The target is a bacterial DUF1653 domain-containing protein.

Target sequence: MTDVHPGRYRHFKGNDYEVILVARDTETEQPVVVYQALYGERGHWVRSLADFTARVSRDGYDGPRFVRMD

Starting minibinder sequence: MSLEELIDSLIKILDELLKGPQNRRVLKAIKSSAKDQKKELKKAGGDKKARAEIIETLIRIAKLAAVIAEKAGDKKSAKKLKKILKKLKAMS

A model of the two together, with the target as the first chain:
Amino acid sequence: MTDVHPGRYRHFKGNDYEVILVARDTETEQPVVVYQALYGERGHWVRSLADFTARVSRDGYDGPRFVRMD
Amino acid sequence: MSLEELIDSLIKILDELLKGPQNRRVLKAIKSSAKDQKKELKKAGGDKKARAEIIETLIRIAKLAAVIAEKAGDKKSAKKLKKILKKLKAMS
Repeated sequence: MTDVHPGRYRHFKGNDYEVILVARDTETEQPVVVYQALYGERGHWVRSLADFTARVSRDGYDGPRFVRMD
Repeated sequence: MSLEELIDSLIKILDELLKGPQNRRVLKAIKSSAKDQKKELKKAGGDKKARAEIIETLIRIAKLAAVIAEKAGDKKSAKKLKKILKKLKAMS
């Protein structure tokens, strides 16, 4: 079960993010993850749940895009 | 003020923030979540666990909305959101 819950996640490129909540995209009816960068301007982002939980294979890395850290 | 009234107030402020160009996708997502919590509240009846989960989610929404309002320079909305947040925390 690929559940995303509020908490800290690390992107495969090394930056940390805080997942705030999972919501529904009103246009697509698909779940989206609302999250915040824990670096820089600490901007907020939205990404489909499918893309957030996807596997990435590039530049010698092969694994999850985001990993739960806490 | 009732939990349903707090949700309605939150949604109204989110609609005010959506008049601006910034953070629109984030604002739409948390507005959608707030509307879903209103539906969940009607389903919850007297279920204390369901009510607590609704309040926790609304707290997360209000905190994010307040950050967005501050960054947008909308001090009036930020102040209202902080009042809503305080009331939600008092209920939890």

All structures and binding outcomes here come from computed models of the complex, and none is measured.

## Step 1: V26M and S32D

With V26M and S32D in the binder's helix 2, predicted binding is greatly reduced. In the starting design, Val26 rests against the target's His44 and Val46, and Ser32 hydrogen-bonds to the backbone of target Arg24. The variant cannot be placed reliably on the target, so neither change can be singled out. The starting sequence remains the working design.

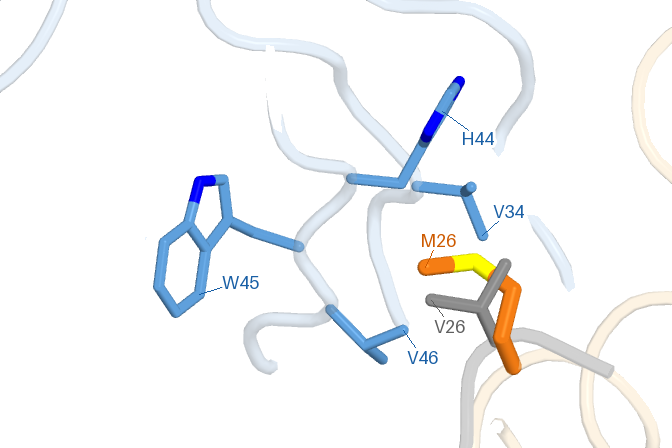
V26M near target Val34, His44, Trp45 and Val46, with the old side chain gray, the new one orange and target residues blue. Dashes in these pictures mark polar contacts in a single prediction; the text counts only contacts that most of the models share.

## Step 2: R25F and I61Y

The variant carrying R25F and I61Y ranks far lower. Binder Arg25, in helix 2, lies against target Val46, while Ile61 in helix 3 grazes target Leu21. Two aromatic rings may be hard to accommodate here, but the model gives no dependable arrangement to check. Both changes are dropped.

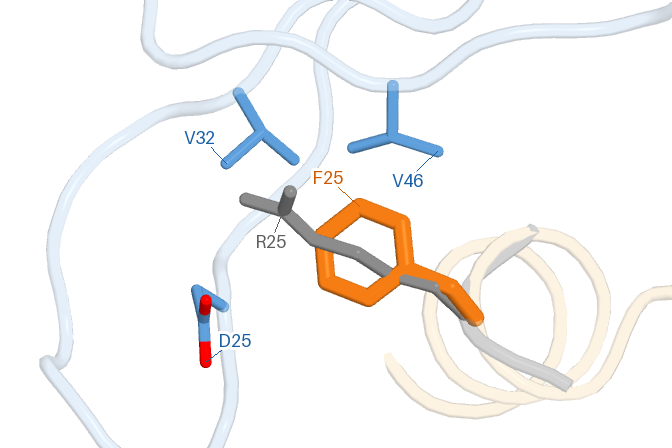
R25F, overlaid on the earlier design's pose, beside target Asp25, Val32 and Val46.

## Step 3: V26I and K71D

V26I with K71D reduces predicted binding. Binder Ile26 meets target His44 and Val46 just as valine does. In helix 3, Asp71 loses the faint contact that Lys71 makes with target Glu41 and Arg42. An acid near Glu41 may be unfavorable, though its effect is not separated from that of the bulkier isoleucine. Neither is kept.

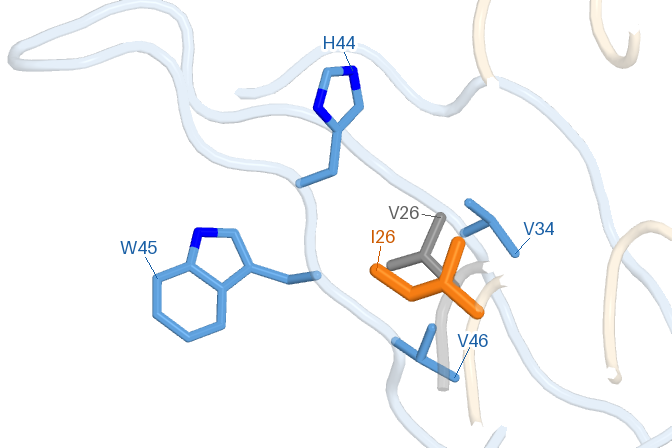
V26I with target Val34, His44, Trp45 and Val46.

## Step 4: V26T and D36I

Combining V26T and D36I ranks the design much lower. Threonine brings a hydroxyl to the binder's contact with target His44 and Val46, and isoleucine cannot form the salt bridge that binder Asp36 makes with target Arg24. Either could be costly, but the modelled complex is too uncertain to tell. The working design stands.

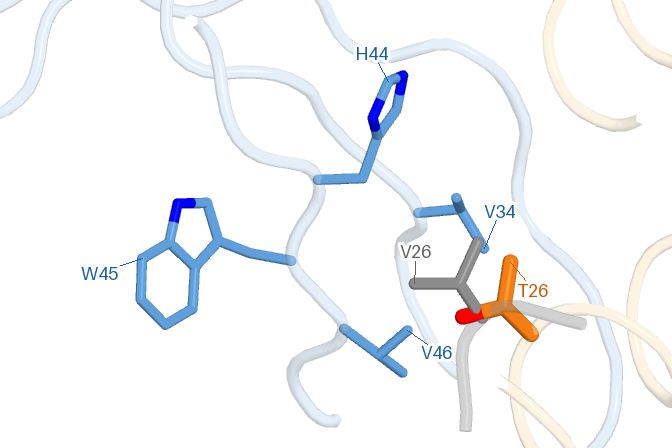
V26T beside target Val34, His44, Trp45 and Val46.

## Step 5: R60K and V67E

Predicted binding is improved by R60K and V67E, both in helix 3. Binder Val67 only brushes target His44, whereas Glu67 lies against it and hydrogen-bonds to both it and target Gln36. Binder Lys60 trades arginine's packing against target Pro6 and Ile20 for light contact with those residues and Leu21. The carboxylate reaching two polar side chains is the likelier source of the gain, although it is not tested alone. Both changes enter the working design.

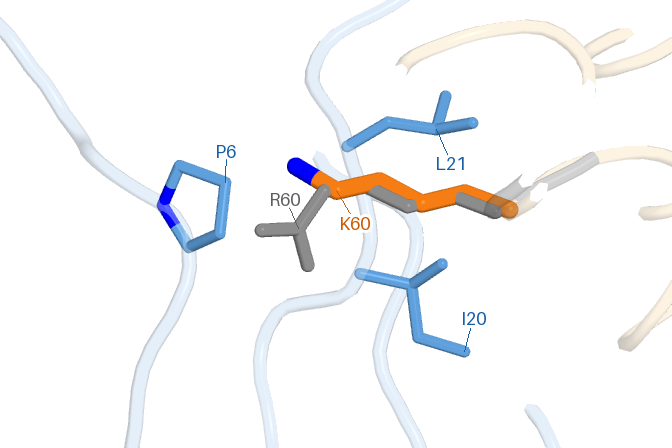
R60K near target Pro6, Ile20 and Leu21.

## Step 6: R25Y and E67N

R25Y and E67N sharply reduce predicted binding. In the working design, Arg25 now hydrogen-bonds to the backbone of target Val46 as well as packing there, and tyrosine keeps only the packing. Binder Asn67, shorter than glutamate, loses the bonds to target Gln36 and His44, probably for lack of reach. The pair is discarded.

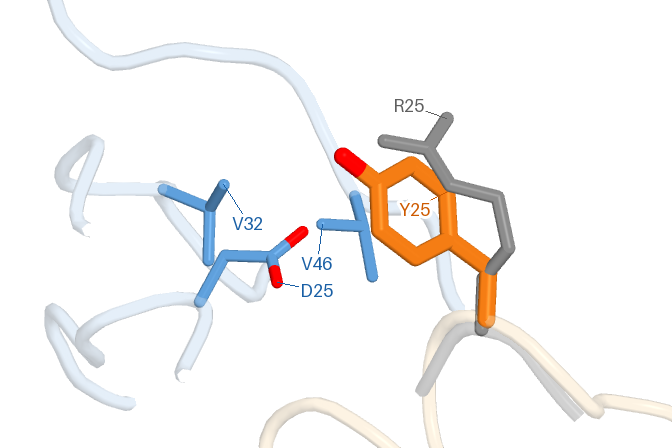
R25Y with target Asp25, Val32 and Val46.

## Step 7: A29W and S32Q

With A29W and S32Q, the design ranks far lower. Binder Ala29 sits lightly against target Ala23, Val32 and Val34, where tryptophan may not fit. Glutamine also lengthens the binder side chain that bonds to the backbone of target Arg24. No reliable complex emerges, so crowding is only a guess. Neither change carries forward.

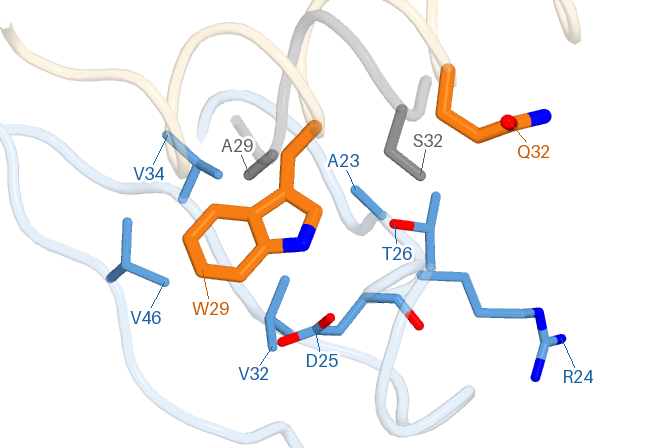
A29W and S32Q among target Ala23, Arg24, Thr26, Val32 and Val34.

## Step 8: R25L and E67Q

R25L plus E67Q ranks lower. Binder Leu25 still contacts target Val46 but cannot bond to its backbone. Binder Gln67 keeps the hydrogen bond to target His44 and loses the one to Gln36, suggesting that an amide only partly replaces the carboxylate. Binder Leu64 also stops packing against target Ile20. The working design stays as it is.

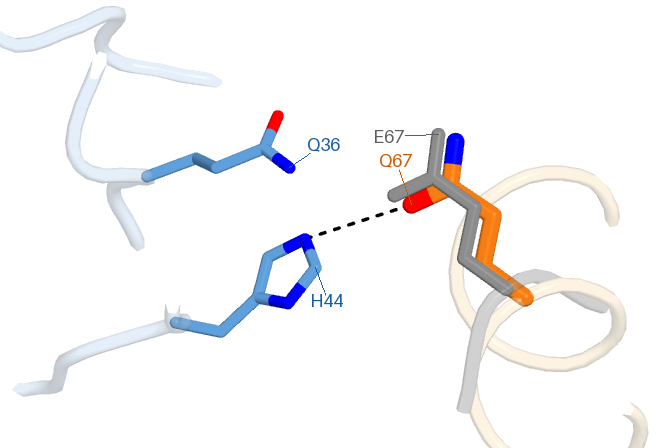
E67Q beside target Gln36 and His44.

## Step 9: R25Q and V26T

Predicted binding is essentially unchanged with R25Q and V26T. Binder Gln25 stays against target Val46 without the backbone bond. Thr26 only skims target Val34, His44 and Val46, where valine nestles against His44, Trp45 and Val46, and binder Glu67 loses its packing against His44. These thinner contacts do not explain the even result, which suggests that Arg25's bond is not indispensable. The changes are not adopted.

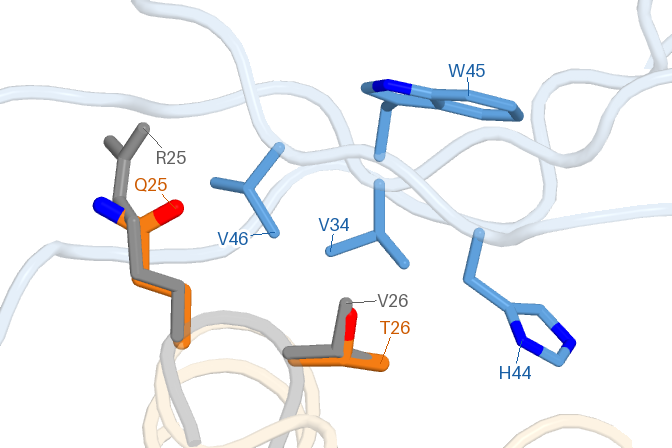
V26T and R25Q near target Val34, His44, Trp45 and Val46.

## Step 10: S32N and I61L

S32N with I61L greatly reduces predicted binding. The changes replace the binder hydroxyl that bonds to the backbone of target Arg24 and reshape the side chain next to target Leu21. Both are chemically modest, yet the binder's placement becomes uncertain, leaving the cause unresolved. Both are set aside.

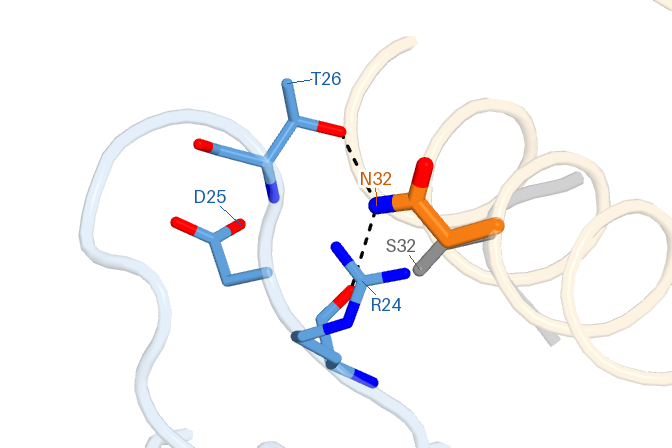
S32N with target Arg24, Asp25 and Thr26.

## Step 11: R25M and K71Q

The design with R25M and K71Q ranks lower. Binder Met25 preserves the packing against target Val46 but not the hydrogen bond. Lys71, which in the working design bonds to the backbone of target Glu41 and Arg42, becomes a glutamine that just reaches target His44. Binder Glu67 also loses its packing against His44. The missing backbone bonds plausibly account for the decline, and neither change is retained.

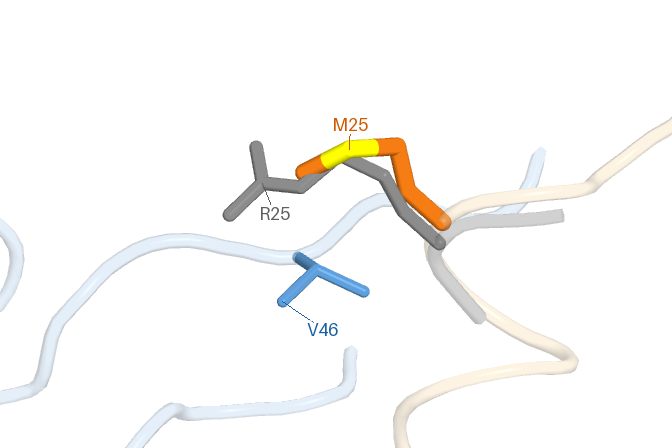
R25M beside target Val46.

## Step 12: D36Y and E40K

D36Y and E40K, both in helix 2, reduce predicted binding. Binder Tyr36 gives up the salt bridge to target Arg24 and finds no lasting contact in return. Binder position 40 has no stable target partner as either glutamate or lysine. The lost bridge is the simplest explanation, though added positive charge may also matter. The pair is dropped.

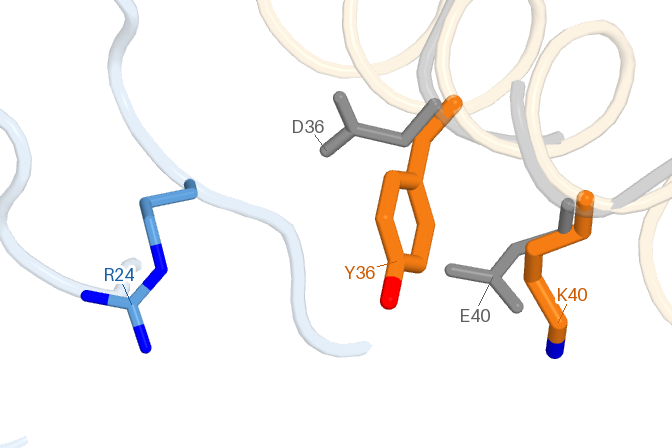
D36Y and E40K with target Arg24.

## Step 13: K60S and E67L

K60S together with E67L ranks much lower. Leucine cannot make binder Glu67's hydrogen bonds to target Gln36 and His44, and serine is probably too short to reach target Pro6 and Ile20. This reading rests on chemistry, since the variant has no trustworthy docked arrangement. The working design holds.

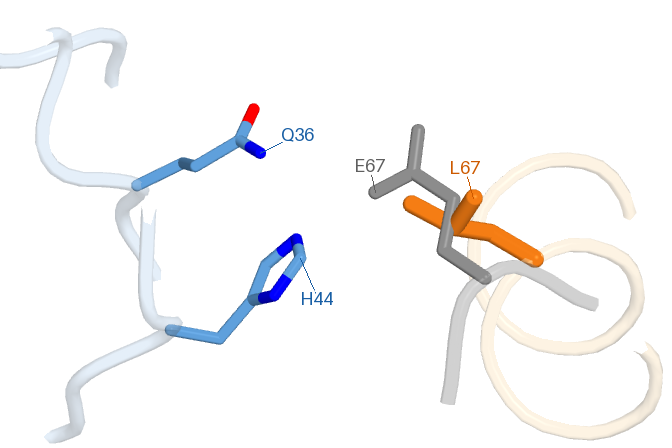
E67L near target Gln36 and His44.

## Step 14: S32D and K60R

S32D and K60R improve predicted binding. In place of serine's bond to the backbone of target Arg24, binder Asp32 settles against target Thr26 and hydrogen-bonds to its backbone and side chain, despite the like charge of target Asp25 nearby. Restored binder Arg60 again covers target Pro6 and Ile20. Binder Lys28 also gains a bond to Thr26, and binder Ile61 now packs against target Leu21.

Either change may contribute, and both join the working design. The contrast with step 1 suggests that the effect of S32D depends on the residues accompanying it.

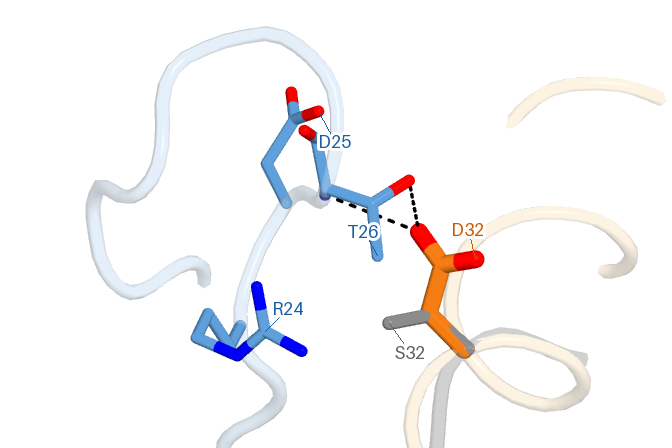
S32D beside target Arg24, Asp25 and Thr26.

## Step 15: R25F and A29F

Predicted binding is strongly reduced by R25F and A29F. Binder Phe25 lacks arginine's bond to target Val46, while Phe29 presses against target Asp25, Val32 and Val46, replacing alanine's light contacts. Meanwhile binder Val26 loses its packing against Val46, and binder Asp32 loses its bond to the backbone of target Thr26. The added bulk seems to displace neighboring contacts, and neither ring is kept.

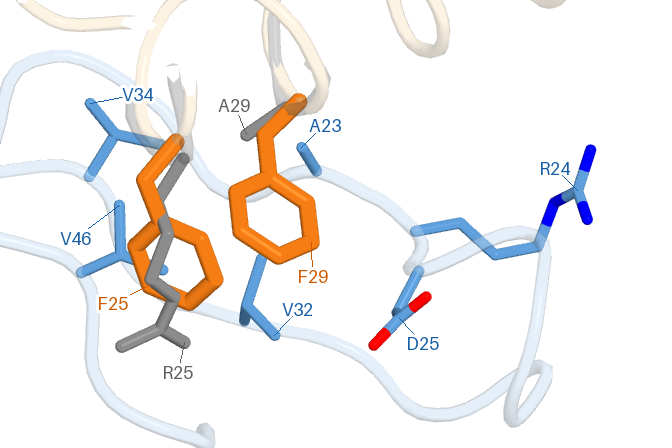
A29F and R25F among target Ala23, Asp25, Val32, Val34 and Val46.

## Step 16: R25Q and D36Y

Pairing R25Q with D36Y ranks far lower. Binder Gln25 loses the backbone bond to target Val46, and Tyr36 leans on target Arg24 without a salt bridge. Binder Lys28 loses its bond to target Thr26, as does Asp32 to that residue's backbone.

Binder Asp32 and Ser33 gain packing against target Asp25 and Ala23, respectively, and binder Lys39 no longer sits near the like charge of Arg24, but this apparently does not compensate. Step 9 tolerates R25Q, which casts suspicion on D36Y, although the background differs. Both are discarded.

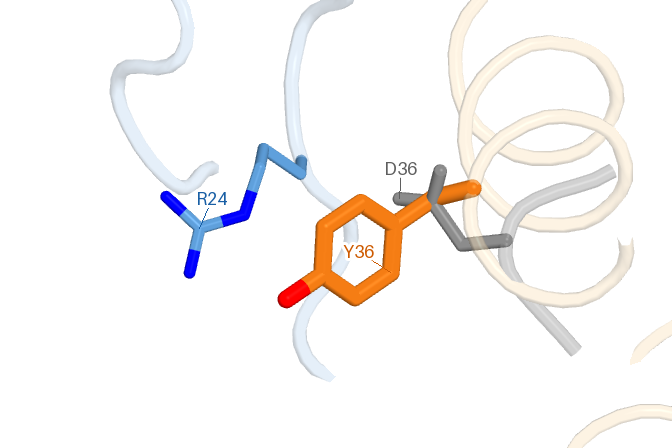
D36Y next to target Arg24.

## Step 17: R25K and K71L

R25K and K71L greatly reduce predicted binding. Binder Lys25 keeps the charge and the packing against target Val46 but misses the backbone bond, so charge alone seems insufficient to form it. Binder Leu71 loses lysine's contacts with target Glu41, Arg42 and His44, which are faint in this working design. The drop is larger than these losses would suggest. Neither change is adopted.

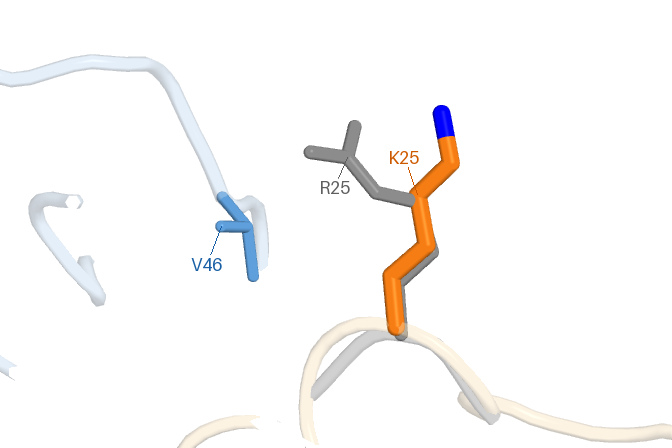
R25K with target Val46.

## Step 18: S33A and K87E

With S33A and K87E, the design ranks lower. Binder Ala33 packs against target Leu21, where serine only grazes Leu21 and Ala23. Binder position 87, in helix 4, has no persistent target contact before or after. The contacts do not account for the decline, and the working design stands.

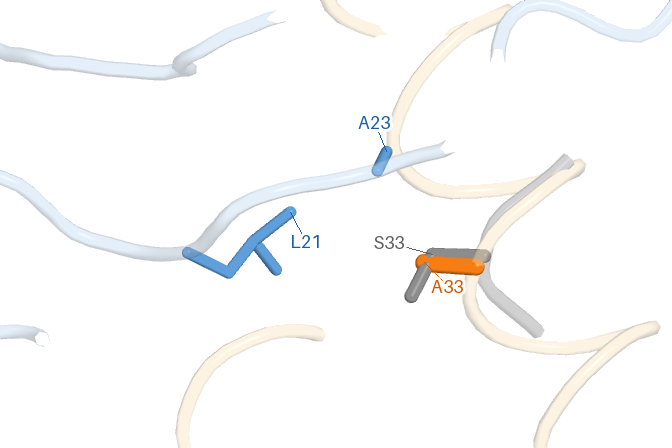
S33A near target Leu21 and Ala23.

## Step 19: L64T and K87E

L64T with K87E greatly improves predicted binding. In helix 3, binder Thr64 keeps leucine's contact with target His44 and gives up the one with Ile20, while Glu87 again has no steady partner. Binder Ile30 and Ser33 gain packing against target Val34 and Leu21, respectively. The smaller threonine may let helix 2 settle more closely onto the target's strands. Since K87E also appears in the lower-ranked step 18, L64T is the likelier cause, though it is never tested alone. Both changes are kept.

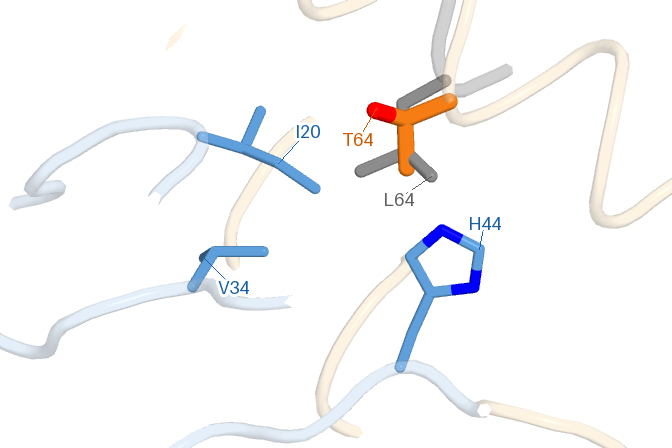
L64T beside target Ile20, Val34 and His44.

## What this target wants

The design from step 19 is the best overall and ranks far higher than the start. It carries S32D, L64T, V67E and K87E, and its interface is predicted with confidence.

Final sequence: MSLEELIDSLIKILDELLKGPQNRRVLKAIKDSAKDQKKELKKAGGDKKARAEIIETLIRIAKTAAEIAEKAGDKKSAKKLKKILKELKAMS

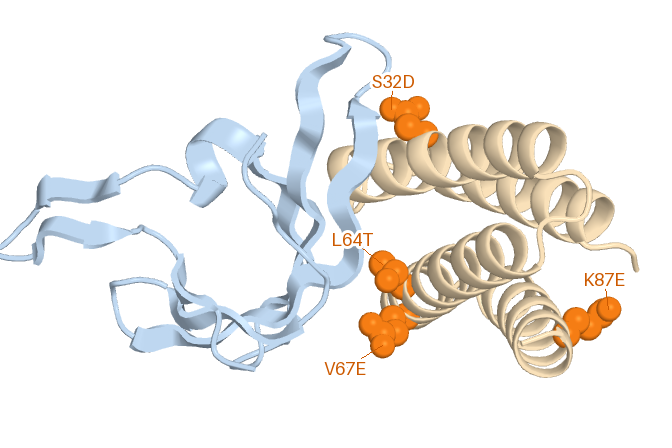
The whole final complex, with the target pale blue, the binder pale orange and side chains that differ from the start as orange spheres.

On binder helix 2, the predictions favor Arg25 bonding to the backbone of target Val46, and compact Val26 against target His44, Trp45 and Val46. Every variant replacing Arg25 ranks lower except R25Q with V26T, which ranks about the same. Binder Asp32 and Lys28 both hydrogen-bond to target Thr26, and Lys28 also forms a salt bridge with target Asp25 and lies against Glu27. Binder Ile30 and the small Ser33 supply packing against target Val34 and Leu21.

On binder helix 3, the predictions favor long Arg60 over target Pro6 and Ile20, hydrophobic Ile61 at target Leu21, and small Thr64 at target His44. Binder position 67 suits glutamate, the only residue tried there that bonds to both target Gln36 and His44. Binder Lys71 provides a long hydrogen-bond donor for the backbone of target Glu41 and Arg42.

The predictions disfavor variants with aromatics at binder positions 25 or 29, amides at 32, or replacements for Glu67 or Lys71. Variants lacking binder Asp36 also rank lower, although its salt bridge is not among the final contacts. All these preferences are inferred from paired changes, but together they favor well-placed hydrogen bonds and compact packing over added bulk.